Q: What surface does the binder cover on this target, a bacterial barstar (barnase inhibitor) domain-containing protein?

A: It lies across the target's beta strands and neighbouring loops, a mix of aromatic, aliphatic and charged side chains. The binder has 74 residues, and its third helix makes most of the contacts. All structures and outcomes here are predictions, and real binding may differ.

Q: Here is the target: MKKIVWLSCDLGVKGDYESLYSWLDNHGARECGDSVAVLNYEFQEDLIEELKDDLGRNVGLAKRDRIYVIWQEDRKPKGRFLFGFRKAAPWAGYGSHEPVVDEET

And here is the starting binder: DKKLEKIVKKAAKEVEKEIEEEFGVKVKVNVKKAAKKFEKVAKAAGLSESQLYDQAIAFLRAMVVNAIIKAANQ

The predicted pose of the binder on its target:
């Protein structure tokens, strides 16, 4: 099976950019600027599980590295973090206690 | 072209709403600039005309989420 996926990557200063860029090139990924790439990814059963395993085996990802994937499923856009997470909860800054510049541990 | 710009404009409104709901951040997409980039990428990726709207949404989400992630790291 093949699916068009859009990857938004944010690796820290110590990120394994060489392995990430090699992986993207090997998959024929097109650069969209701003560390975003598009590719047609071939998978067998589970797109997300296989993407996560593939990237994890081929790129030396650190705890602070983040890769977000967007794909279409039944004409609905879906998105999630393959690696990492948002630094603050999505609702941070809605209440009175924390704006978007929240201190994180 | 104007047809693609209309598609991107429509997709941008949807993405702006979705991003505000999901991330709690108000964003504004520069439709003309985004349409120019999307045209190049859609051609390079071989997207069909029937795919343009759905993939424009995915494209814009990827760009906006990347900007949000990078701003959070500053």

Call the best design so far the template. Would you expect F38A+Q55F to loosen its hold on the target?

A: Yes, the predicted hold loosens. Binder Phe38, on helix 2, rests against target Trp6, while binder Gln55, on helix 3, hydrogen-bonds to that tryptophan and touches target Ile4. The variant cannot be placed reliably, and this round cannot separate the two swaps. The start remains the template.

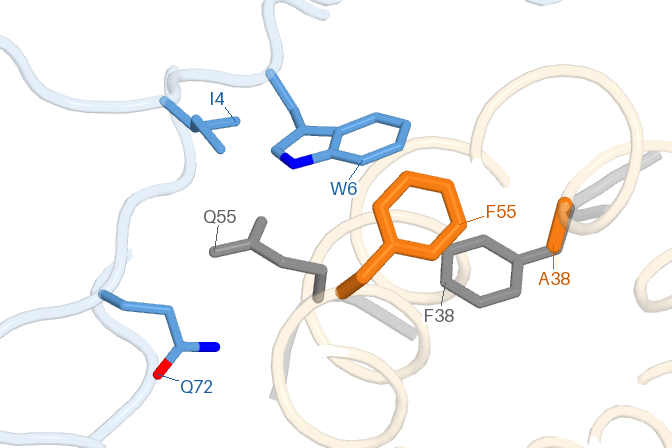
F38A+Q55F is laid onto the earlier pose near target Ile4, Trp6 and Gln72, with old side chains gray, new ones orange and target residues blue. Dashes in these pictures mark polar contacts in a single prediction; the description keeps to bonds found in a majority of the models.

Q: Does F59I enhance binding?

A: No, it reduces predicted binding. Binder Phe59, on helix 3, also lies against target Trp6. The variant's placement is uncertain, but a branched isoleucine plausibly covers the tryptophan less well than a flat ring does.

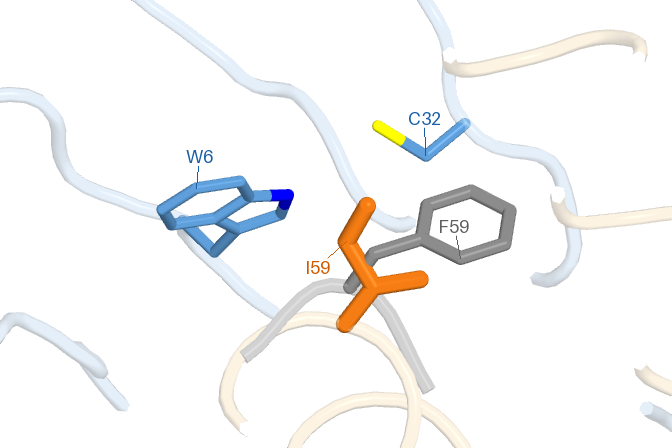
F59I is shown with target Trp6 and Cys32.

Q: Is E22A worse at binding than the template?

A: Yes, it is predicted to be worse. Binder Glu22, on helix 1, hydrogen-bonds to target Tyr68. Alanine's side chain cannot accept that bond, which may explain the loss, though there is no dependable pose to check.

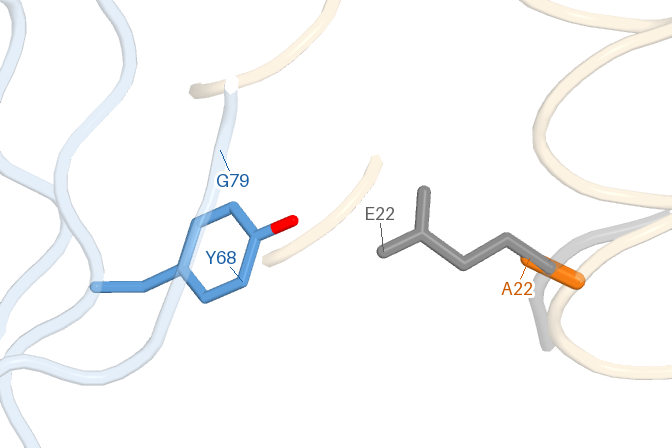
E22A is laid onto the earlier pose beside target Tyr68 and Gly79.

Q: How would you rate I69M as a change to binding?

A: Strongly beneficial, the prediction says, and it becomes the template. Binder Ile69, on helix 3, touches target Asp10, Arg66 and Phe81, with a backbone hydrogen bond to Arg66. Methionine keeps all this and reaches target Ser8 too, so its longer, flexible chain seems to fit better. Elsewhere, binder Phe23 meets target Phe81, binder Ala58 meets target Ile70, and binder Ala62 gains a backbone hydrogen bond to target Ser8.

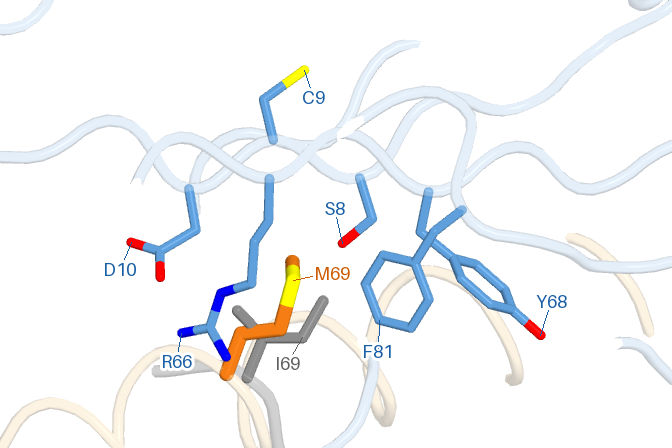
I69M is shown among target Ser8, Asp10, Arg66 and Phe81.

Q: In the model, does A44Y tighten or loosen the complex?

A: It loosens the modelled complex. Binder Ala44, on helix 2, sits against target Arg30 and makes a backbone hydrogen bond to it. Tyrosine keeps the contact but loses the bond, perhaps because its bulk prevents a close approach. Binder Met69 gains a contact with target Cys9, but the swap is not kept.

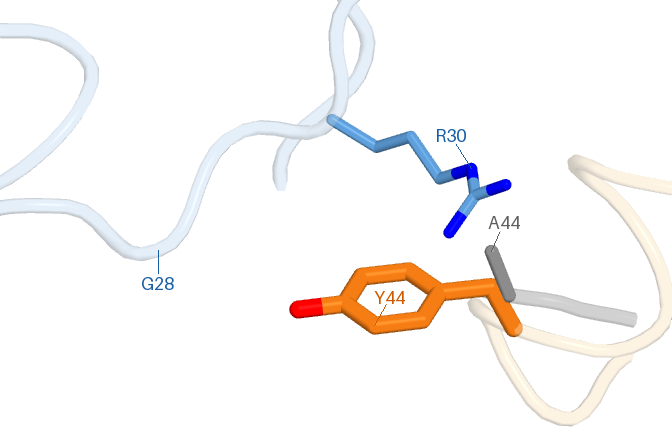
A44Y is shown beside target Gly28 and Arg30.

Q: Would you expect A45V to loosen the hold?

A: No, the predicted hold is about the same. Binder Ala45, on helix 2, only grazes target Arg30 and Val38. Valine presses against both, but binder Ala44 loses its backbone bond to that arginine. Gain and loss may cancel, and the template stays.

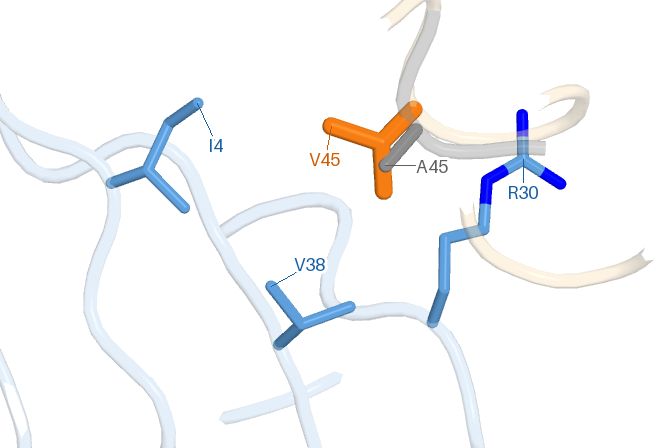
A45V is shown with target Ile4, Arg30 and Val38.

Q: Does L47Q enhance binding?

A: No, predicted binding falls sharply. Binder Leu47, in a loop, only brushes target Ile4, and the variant has no trustworthy pose. So slight a contact does not explain the drop. The leucine might support the binder's own fold.

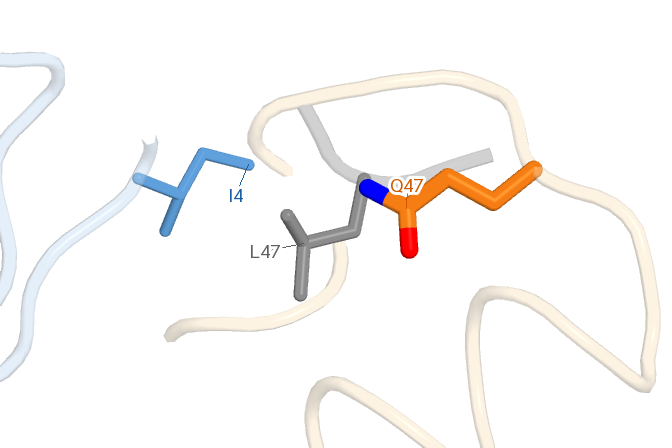
L47Q is laid onto the earlier pose near target Ile4.

Q: Is A62Q a worse binder than the template?

A: Yes, far worse in the prediction. Binder Ala62, on helix 3, lies close enough for its backbone to hydrogen-bond to target Ser8. Glutamine probably lacks room there, although the variant's position is too uncertain to show a clash.

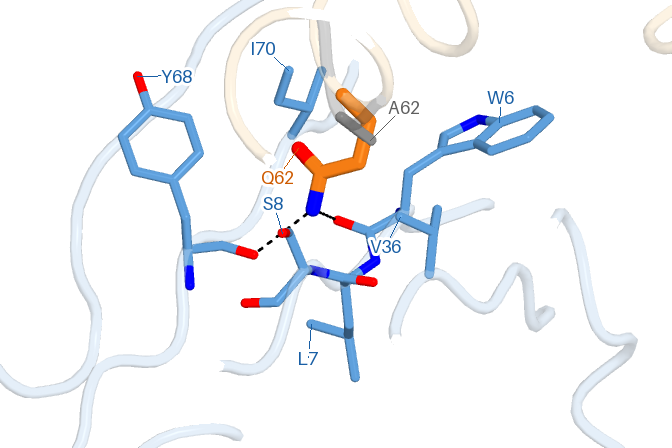
A62Q is shown among target Trp6, Ser8, Val36, Tyr68 and Ile70.

Q: How do you rate Q55F on its own?

A: Very harmful to predicted binding. Phenylalanine cannot reproduce the hydrogen bond from binder Gln55 to target Trp6, and its ring may fit poorly beside target Ile4. No reliable pose emerges. On this template, the swap is damaging even with binder Phe38 intact.

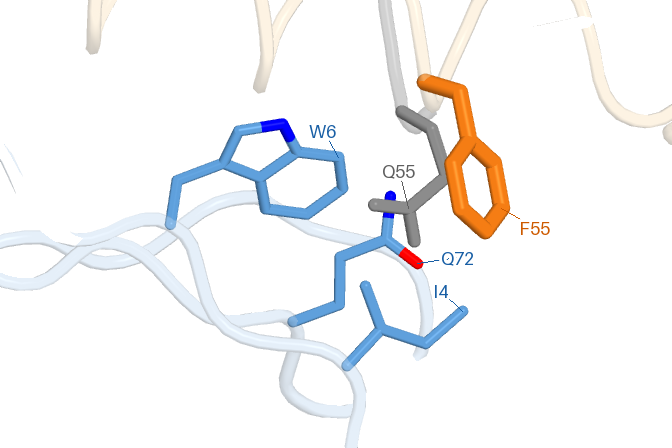
Q55F is shown with target Ile4, Trp6 and Gln72.

Q: Does E22S+K37G tighten or loosen the modelled complex?

A: The modelled complex loosens. Binder Ser22 keeps the glutamate's backbone hydrogen bond to target Arg86 but loses both its bond and its packing with target Tyr68. On helix 2, glycine removes the salt bridge from binder Lys37 to target Asp34. Either loss could matter, as could glycine's tendency to weaken helices.

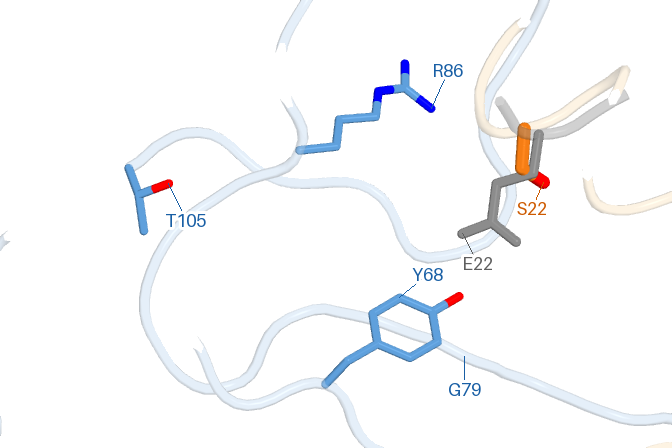
E22S is shown with target Tyr68, Gly79 and Arg86.

Q: Would you expect V41A to loosen the hold?

A: Yes, the computed hold loosens greatly. Binder Val41, on helix 2, nestles against target Trp6 and Cys32. Alanine reaches only the tryptophan, probably leaving a gap that a new contact between binder Ala45 and target Val38 does not make up for.

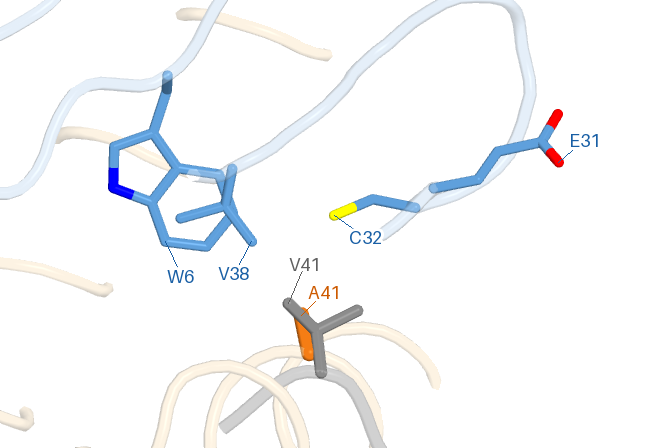
V41A is shown near target Trp6, Cys32 and Val38.

Q: Does V41F enhance binding?

A: No, it greatly reduces predicted binding. The ring touches target Trp6 and Val38 but misses Cys32. Binder Ala62 gains contact with target Trp6, while binder Phe38, Ala44 and Gln55 lose their packing against target Trp6, Arg30 and Ile4, respectively. With smaller and larger side chains both faring badly, this site appears to need something of valine's size.

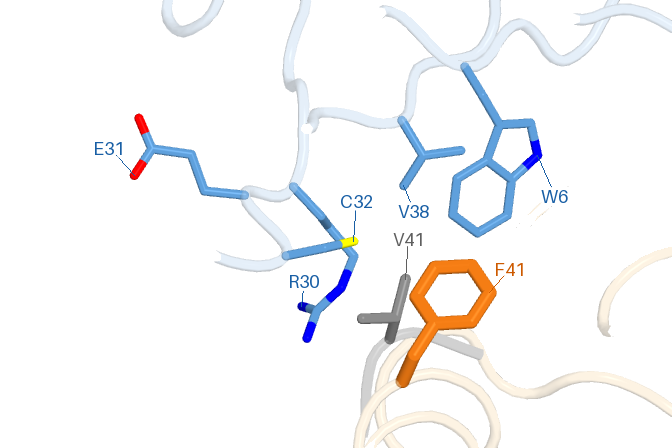
V41F is shown near target Trp6, Arg30, Cys32 and Val38.

Q: Is A34M+V64A worse at binding than the template?

A: No, it is predicted to be better, and both swaps join I69M in the template. Neither binder Ala34, on helix 2, nor Val64, on helix 3, has a consistent target contact. Now binder Met34 lies against target Val101 and Asp102, and binder Ala64 skims that valine. Methionine's reach may help engage the target's tail, but neither swap can be credited alone.

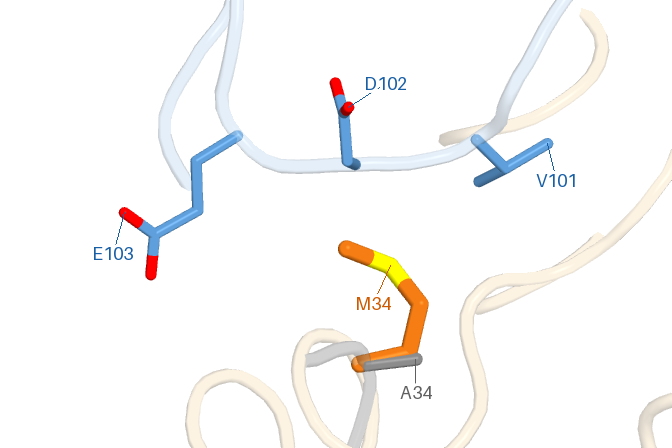
A34M is shown near target Val101, Asp102 and Glu103, with the old binder laid onto the new pose.

Q: How would you rate V65I?

A: Neutral for predicted binding, most likely, so the template stays. Binder Val65, on helix 3, leans on target Tyr68, and isoleucine does likewise. The extra carbon finds no new partner, and binder Phe23 loses touch with target Phe81 at no clear cost.

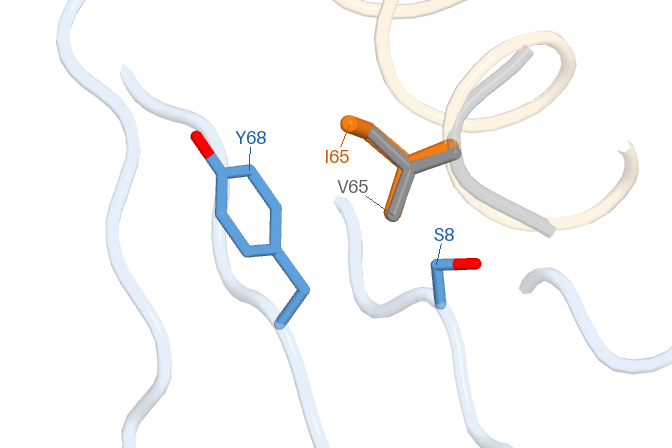
V65I is shown beside target Ser8 and Tyr68.

Q: On this template, does F59I tighten or loosen the complex?

A: It loosens the modelled complex severely. Binder Phe59 still rests on target Trp6, and again the variant cannot be positioned with confidence. A loss on both templates suggests that the aromatic ring matters here.

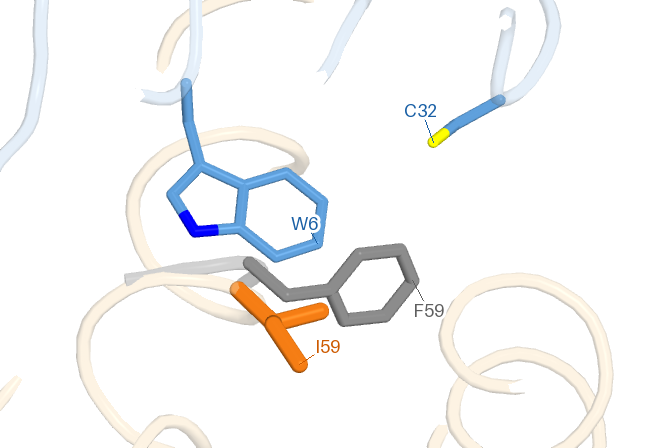
F59I is shown beside target Trp6 and Cys32.

Q: Would you expect K28V to loosen the hold?

A: No, the expected hold is essentially unchanged. Binder Lys28, in a loop, forms backbone-to-backbone hydrogen bonds with target Pro99 and Val101. Valine keeps no lasting contact, which suggests those bonds contribute little. The template retains lysine.

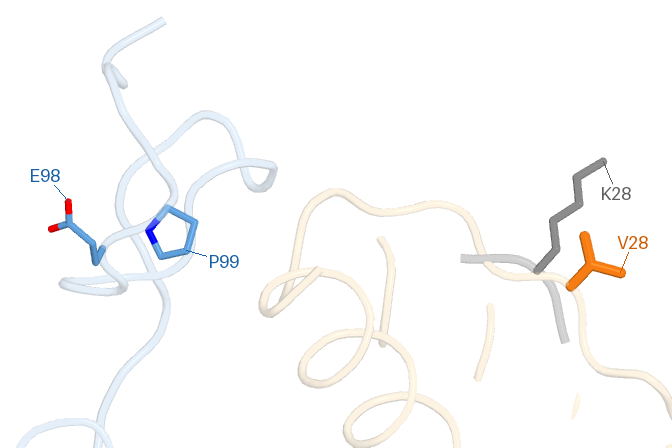
K28V is shown near target Glu98 and Pro99.

Q: Does F23L+K28A enhance binding?

A: No, predicted binding is much weaker. Binder Phe23, on helix 1, fits against target Tyr68, Phe81 and Arg86, whereas leucine merely grazes target Pro90. Binder Ala28 loses the loop's backbone bonds. The pose shifts, and binder Glu22 loses its bond to target Tyr68, while binder Val41 and Met63 pick up target Val38 and Asp34, respectively. Since position 28 tolerates valine, the lost ring is the likelier cause, though F23L is not tested alone.

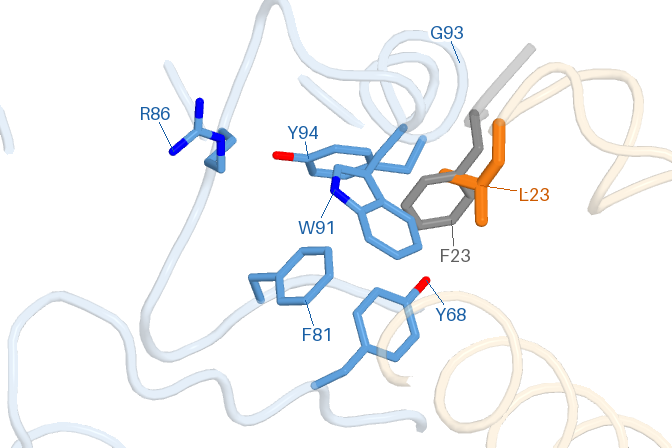
F23L is shown among target Tyr68, Phe81, Arg86 and Trp91.

Q: Is A72E worse at binding than the template?

A: No, it is predicted to be far better, and it becomes the template. Binder Ala72, near the end of helix 3, hardly reaches target Lys87. Glutamate forms salt bridges with target Arg66 and Arg86, lies against Arg86 and Lys87, and hydrogen-bonds to that lysine's backbone. Its negative charge appears well matched to this positive patch. Binder Arg61 also gains a hydrogen bond to the backbone of target Pro77, and binder Ile68 meets target Arg86.

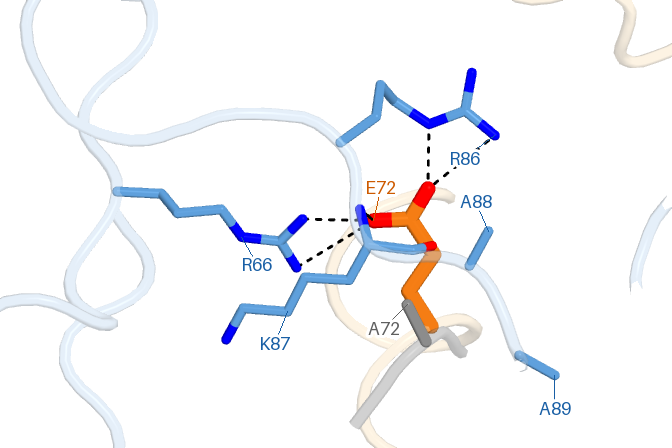
A72E is shown with target Arg66, Arg86 and Lys87.

Q: Which design ranks best overall?

A: The one carrying A34M+V64A+I69M+A72E. It is predicted to bind far better than the start, and its interface is modelled with confidence.

Its sequence is: DKKLEKIVKKAAKEVEKEIEEEFGVKVKVNVKKMAKKFEKVAKAAGLSESQLYDQAIAFLRAMAVNAIMKAENQ

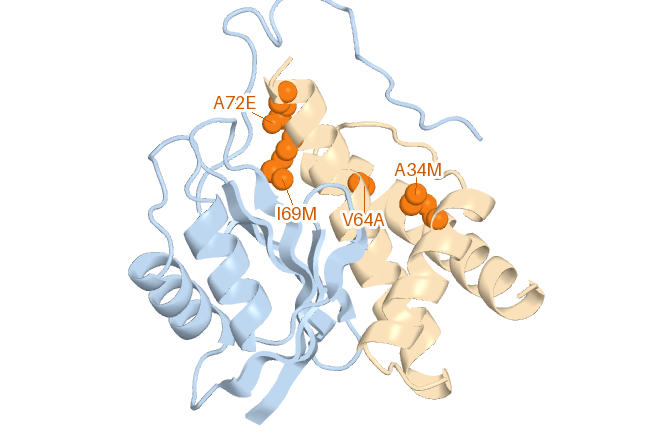
The final complex shows the target in pale blue and the binder in pale orange, with side chains that differ from the start as orange spheres.

Q: What does this target want from a binder?

A: The predictions favor a snug cover over target Trp6: on the binder, an aromatic Phe59, a medium-sized Val41 and a hydrogen-bonding Gln55, with Phe38 alongside. Around target Tyr68, they favor binder Glu22 as a hydrogen-bond partner and probably the ring of Phe23.

The largest predicted gains lie toward the end of helix 3, where flexible binder Met69 reaches target Ser8 and acidic binder Glu72 pairs with target Arg66 and Arg86. Binder Met34 and Ala64 are favored as a pair, though neither is among the final model's interface contacts, so their role is uncertain.

The predictions argue against bulk at binder positions 44 and 62, where the backbone bonds to the target, against alanine or phenylalanine at 41, and against trading Leu47 for polar glutamine. Slightly larger hydrophobic side chains at 45 or 65 bring no expected gain, so matching size and charge seems to count for more than adding carbon.